Engineer: The target is a hemoglobin from Bacteroidota, possibly a single domain of it. The site is mostly helical, with a few loop residues, and the binder is a nanobody.

Target sequence: MTIQEINIVKRTWKLLRDVDPQLLGDVFYRRLFLTYPSVRPMFREPMTTQYHKFVDMLSLIVSRIDRPEEVMSEIAQLAQRHERYGVKPEHYPVVGETLLWTLEQGLGNQWNNDVKQAWEACYQTLVQAMLEKA

Starting nanobody: EVQLLESGGGEVQPGGSLRLSCAASGFIIGLSRMSWYRQAPGKQREWVSVINLWGSTKYAESVKGRFTISRDNAKNTLYLQMSSLRAEDTAVYYCAKTQLLFSGRYVEYWGQGTLVTVKP

Predicted complex (target, then binder):
Amino acid sequence: MTIQEINIVKRTWKLLRDVDPQLLGDVFYRRLFLTYPSVRPMFREPMTTQYHKFVDMLSLIVSRIDRPEEVMSEIAQLAQRHERYGVKPEHYPVVGETLLWTLEQGLGNQWNNDVKQAWEACYQTLVQAMLEKA
Amino acid sequence: EVQLLESGGGEVQPGGSLRLSCAASGFIIGLSRMSWYRQAPGKQREWVSVINLWGSTKYAESVKGRFTISRDNAKNTLYLQMSSLRAEDTAVYYCAKTQLLFSGRYVEYWGQGTLVTVKP
């Protein structure tokens, strides 16, 4: 990720956090289960809990994305949870597509190619760390 | 704008030591997979070493035990400590920002290189 991409991600996430964060989580999981129903059994908790965990996790990662040792600590905890749930490498492209689609819906006219590329780079950094941890 | 600027190359006698530096700008080195490559005259560019996001390191067999890759996140700088240098280590050394994807490893950005010459 470039410094410019980090700044775009932080700025656009702040815009989304000022909206309804439970709505963001709901939109994400509805899209995920509609387009990839095979992943639904991996989520064992009530969906309202999952919406909060999703938003809280993104907030922690985005807030720390410019501080490597802090963000890598959060990624390590995420990797441990995904291993316990049986998450496989082929799931990461599916989640990434869903995340980008969700951000596009939430950002509306603030969504452009620079924003898309910045979030793609952010997600690829996360995936690279996850794959190399496992 | 991403830039990778290598320094620390020069002439050294066999058995000598050098420390290469690569100053990175435009991205955070501690969130990047960083590599060193080298290219001897008339040869293809070859991989030397890598440090991943977790700080785990790997080395080409030809340099194991003699070279050490490291980074300083506060200075946003990658290093290659070279010791027990040999004539075959003579090359232009390149810093690289690399990615690991399902389809393999890719170099996203190259530095301009620094020349290391080991005199016979």

Analyst: Numbering runs sequentially along each chain, not by an antibody scheme. The structures, and every verdict on whether binding improves, worsens or holds, are computed rather than measured. Each variant is compared with the reference, the best design so far.

Engineer: What does R33K do in the nanobody's CDR1?

Analyst: Predicted affinity is about the same. Lysine keeps arginine's salt bridge to target E132 but gives up its contact with Q128, which suggests that arginine's particular shape is dispensable. The starting design remains the reference.

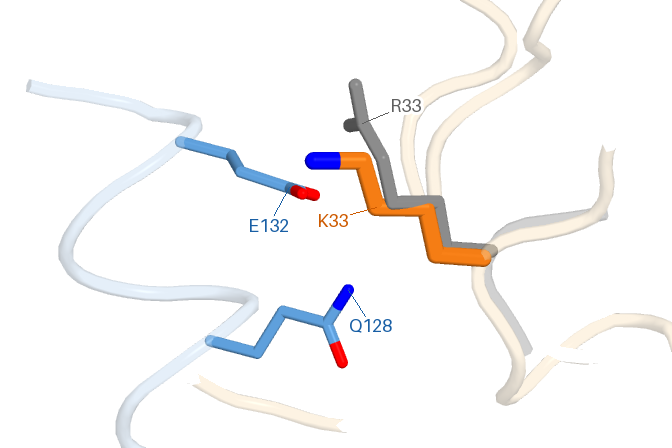
R33K beside target Q128 and E132, with the old side chain gray, the new one orange and target residues blue. In every panel, a dashed line is a polar contact in that particular model; the text follows the consensus of the predictions, so the two can differ.

Engineer: And N52Q+L53F in CDR2?

Analyst: It underperforms badly in silico and is dropped. In the reference, binder N52 rests against target E132, and binder L53 against target M72, Q128 and A129. The variant has no reliably modelled placement. Two larger side chains may crowd this patch, but their effects cannot be separated.

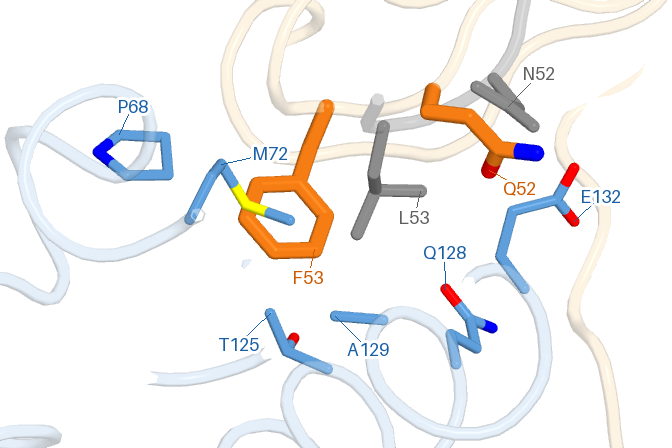
N52Q+L53F with target P68, M72, T125, Q128, A129 and E132.

Engineer: What about L53M+Q99S, spanning CDR2 and CDR3?

Analyst: Predicted binding is much stronger, and this becomes the reference. Binder M53 keeps target M72 and A129, trades Q128 for T125, and adds a backbone hydrogen bond to E132. Framework N73 gains a hydrogen bond to target E69, while binder position 99 only grazes target Q128 either way. Flexible methionine may fit better between the helices, though the gain belongs to the pair.

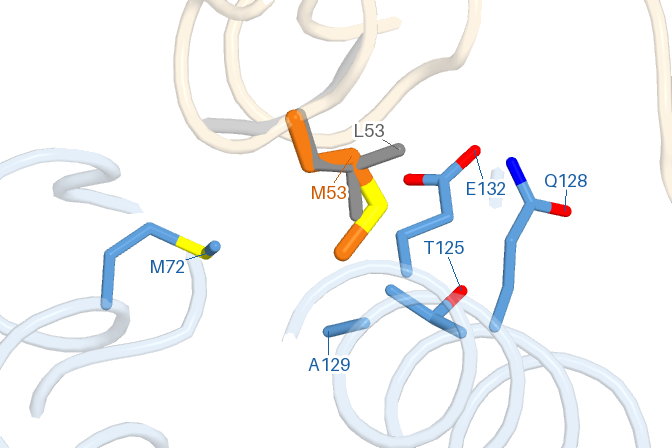
L53M with target M72, T125, Q128, A129 and E132.

Engineer: How does I28L fare in CDR1?

Analyst: It comes out ahead in the prediction and is carried forward. Leucine still lies against target I6, D66 and P68 but loses I3, and binder N73 loses its hydrogen bond. Moving the branch away from the backbone may ease the fit, but the contacts do not explain the gain.

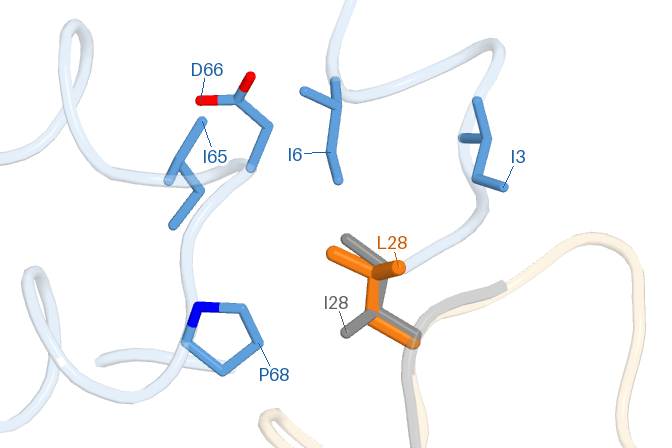
I28L with target I3, I6, I65, D66 and P68.

Engineer: What happens with L28V+S99T?

Analyst: Predicted affinity is far lower, so the reference stands. Valine reaches target P68 but no longer I6 or D66, whereas threonine preserves the hydrogen bond that binder S99 makes to target Q128 in the reference. The shorter valine is the likelier cause, though it is not tested alone.

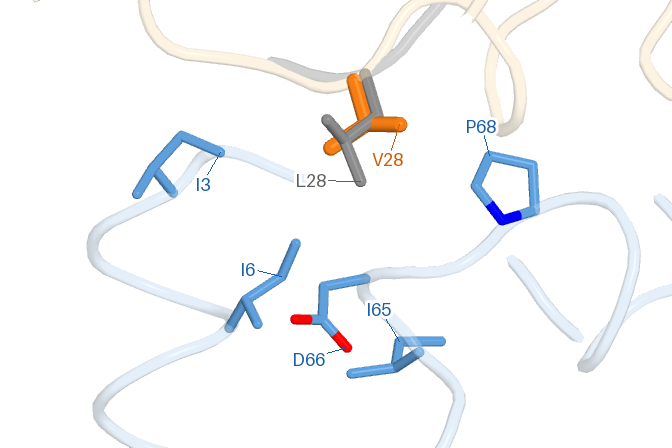
L28V with target I3, I6, I65, D66 and P68.

Engineer: And F27M+W54E, in CDR1 and CDR2?

Analyst: The pair is expected to reduce affinity sharply and is not kept. No dependable binding arrangement emerges. Binder F27 only brushes the target's first three residues, but W54 spreads across target M72, I75, A76, A129, E132 and K133 and hydrogen-bonds to the A129 backbone. Glutamate plausibly sacrifices that broad cover and brings negative charge near target E132, although F27M may contribute.

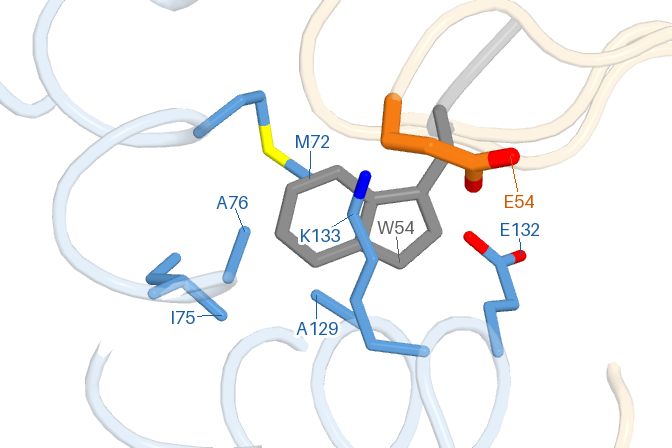
W54E with target M72, I75, A76, A129, E132 and K133.

Engineer: What does S99Q+E108L do in CDR3?

Analyst: It outperforms the reference in silico and takes its place. The restored glutamine loses serine's hydrogen bond and only skims target M1 and Q128. Binder position 108 has no consistent contact before or after. Elsewhere, binder R33 meets target E132, and binder M53 and T98 gain backbone hydrogen bonds to target E132 and Q128, respectively. The loops may settle differently, but neither replacement can take sole credit.

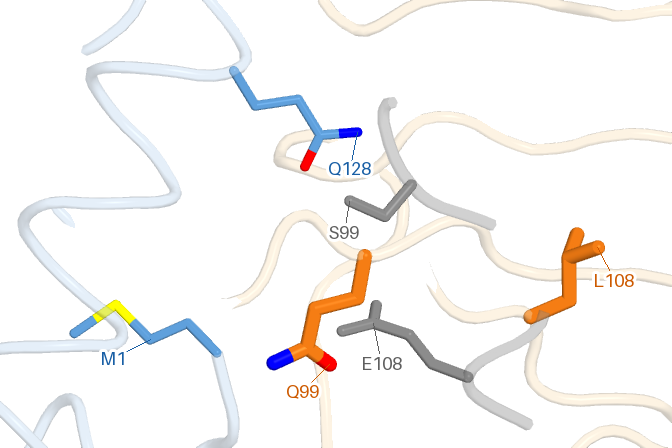
S99Q+E108L with target M1 and Q128.

Engineer: What about reversing a charge with R33E?

Analyst: Predicted binding is essentially unchanged, and the reference keeps arginine. Where arginine lies against target E132, glutamate puts a like charge nearby. Together with the lysine result, this suggests that charge here matters little.

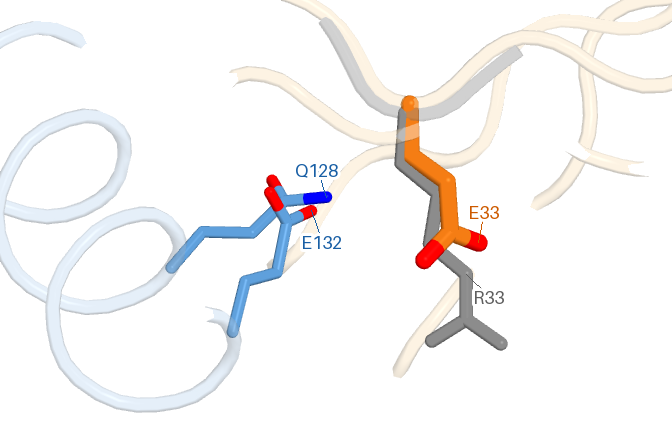
R33E with target Q128 and E132.

Engineer: And F27K+R33E?

Analyst: That falls far behind in the prediction and is set aside. The variant cannot be placed on the target with confidence. Since R33E alone is tolerated, suspicion falls on F27K or the combination. Binder F27 hardly meets the target, so its ring may instead support the shape of CDR1.

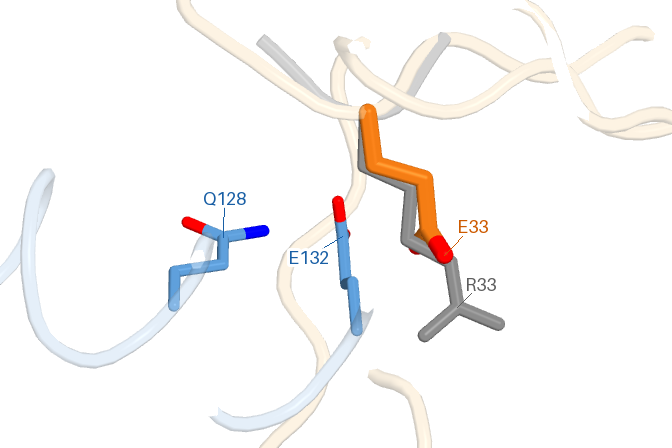
R33E with target Q128 and E132, the variant laid onto the earlier design's pose.

Engineer: How does Y106N fare in CDR3?

Analyst: Predicted binding is much weaker, so tyrosine stays. It only grazes target Q128 and L131, and asparagine makes no lasting contact. Yet binder R33 loses target E132, and the backbone hydrogen bonds of binder M53 and T98 disappear. The ring may brace the loops that make those contacts.

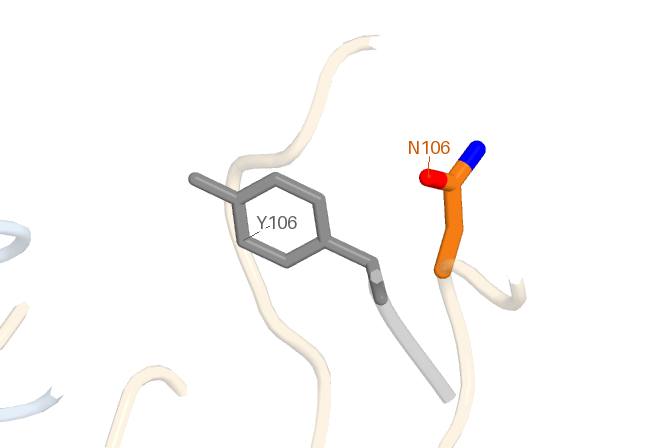
Y106N, with the old binder laid onto the new pose and no target residue close enough to draw.

Engineer: What comes of F27S+L100D?

Analyst: It underperforms by a wide margin in silico, leaving the reference unchanged. Binder L100 lies against target V127 and Q128, with a backbone hydrogen bond to the latter, while aspartate scarcely reaches Q128. Neighboring CDR3 residues lose a hydrogen bond to target Q124 and contact with G96, although serine gains a hydrogen bond to the target M1 backbone. Losing either hydrophobic side chain could be responsible.

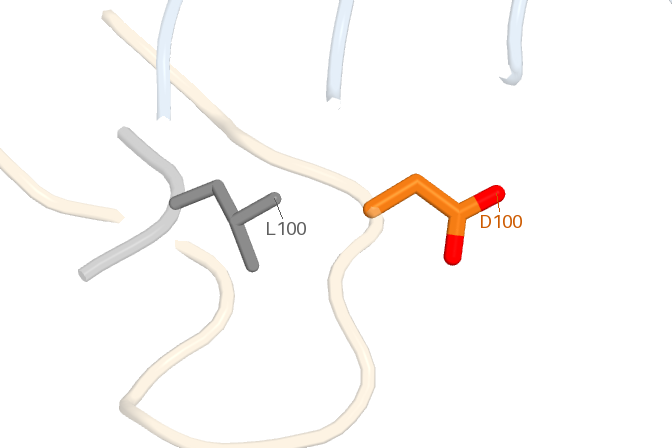
Binder L100D, with the old binder laid onto the new pose and no target residue close enough to draw.

Engineer: And G30F+F102M?

Analyst: Predicted affinity is lower, and neither replacement is kept. Methionine touches the same target residues as binder F102: G96, L100, E120, Y123 and Q124. Binder F30 presses against target P68, which glycine barely reaches. Despite new contacts elsewhere, binder L28 loses target D66 and P68, and binder G26 loses its backbone hydrogen bond with target I3. The added ring may displace CDR1, though its effect is not isolated.

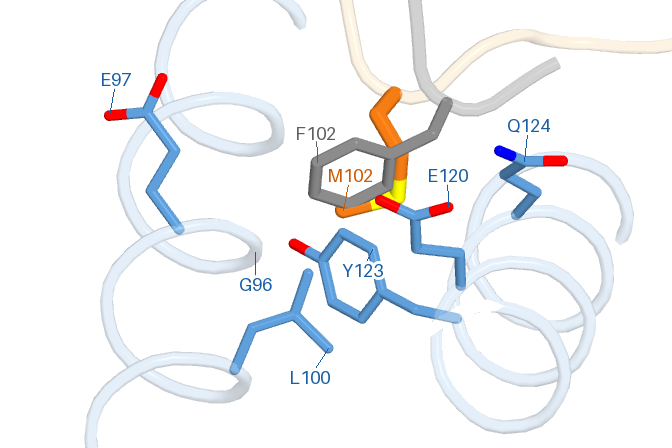
F102M with target G96, E97, L100, E120, Y123 and Q124.

Engineer: What about L31Y+W54V?

Analyst: This variant comes out far behind in the prediction and is discarded. Tyrosine keeps leucine's contacts with target I65, P68 and M72, adding V71, T125 and a hydrogen bond to the I65 backbone. Valine, however, retains only faint traces of tryptophan's contacts, and CDR3 loses some of its own. Removing tryptophan probably hurts, while tyrosine's own effect is unknown.

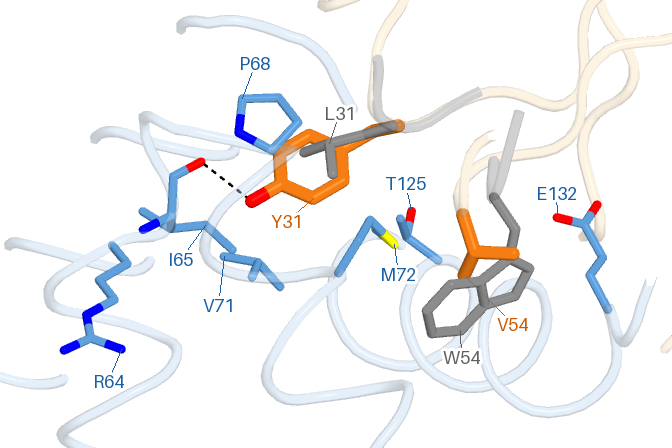
L31Y+W54V with target R64, I65, P68, V71, M72, T125 and E132.

Engineer: What does Q99K do?

Analyst: It is expected to reduce affinity greatly, so glutamine stays. Both side chains touch the target only lightly, but with lysine, binder T98 loses its backbone hydrogen bond to target Q128, and binder L100 no longer nestles against target V127 and Q128. A longer, charged side chain may unsettle CDR3.

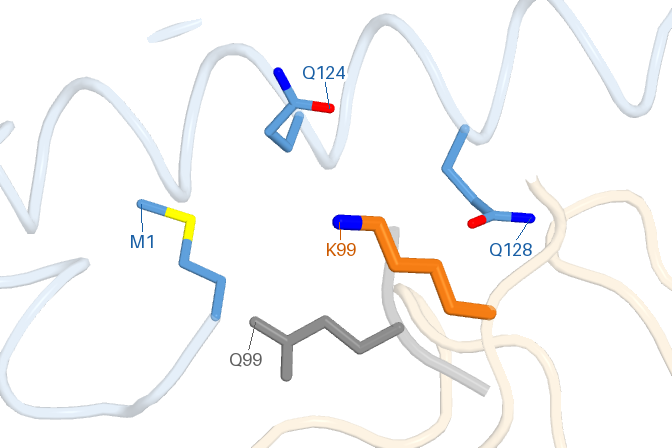
Q99K with target M1, Q124 and Q128.

Engineer: And F102W?

Analyst: The prediction puts it about level with the reference, which stays. Tryptophan keeps phenylalanine's contacts and adds target E97, while binder L100 and Y106 gain contacts with target Q124 and Q128, respectively. This patch seems to accommodate a larger ring without rewarding it.

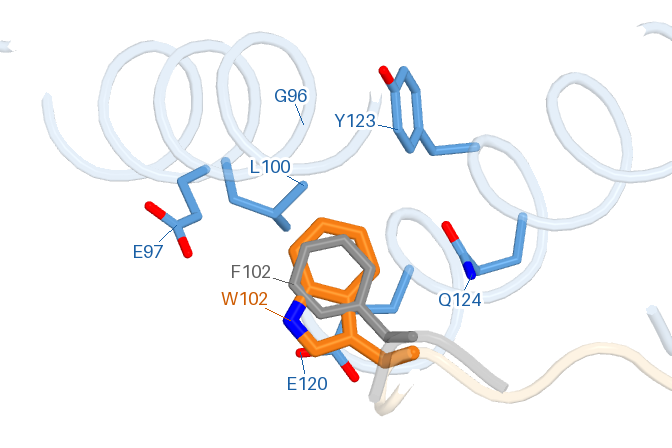
F102W with target G96, E97, L100, E120, Y123 and Q124.

Engineer: Which design is best overall?

Analyst: The one carrying I28L+L53M+E108L, with position 99 back at glutamine. Its predicted binding is much stronger than the starting design's, and its interface is modelled with confidence.

Final nanobody: EVQLLESGGGEVQPGGSLRLSCAASGFLIGLSRMSWYRQAPGKQREWVSVINMWGSTKYAESVKGRFTISRDNAKNTLYLQMSSLRAEDTAVYYCAKTQLLFSGRYVLYWGQGTLVTVKP

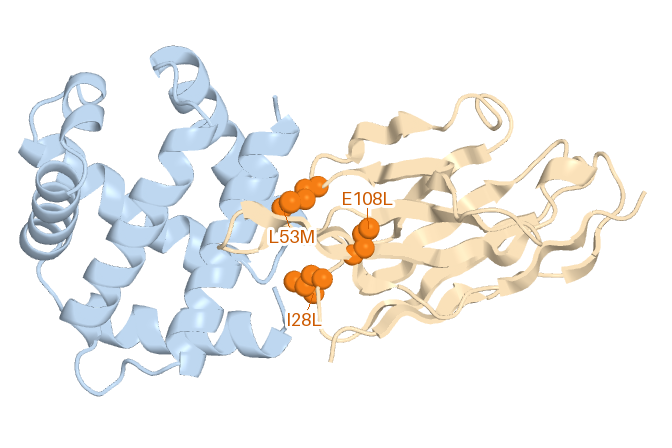
The final complex, with the target pale blue, the binder pale orange and side chains that differ from the start as orange spheres.

Engineer: So what does this target want from a binder?

Analyst: The predictions favor hydrophobic contact across its helices, supported by backbone hydrogen bonds. In CDR1, that means leucine at 28 against target I6, D66 and P68, with binder L31 alongside. In CDR2, they favor flexible methionine at 53 and broad tryptophan at 54 around target M72, A129 and E132. In CDR3, they favor glutamine at 99, leucine at 100 against target V127 and Q128, and phenylalanine or tryptophan at 102. Binder position 33 tolerates either charge.

They also favor keeping binder Y106 and probably F27, despite their slight contacts, and avoiding lysine at 99. With less certainty, because these replacements come in pairs, they argue against shrinking binder positions 28 or 54, adding bulk at 30 or at 52 and 53 together, and placing an acidic side chain at 54 or 100.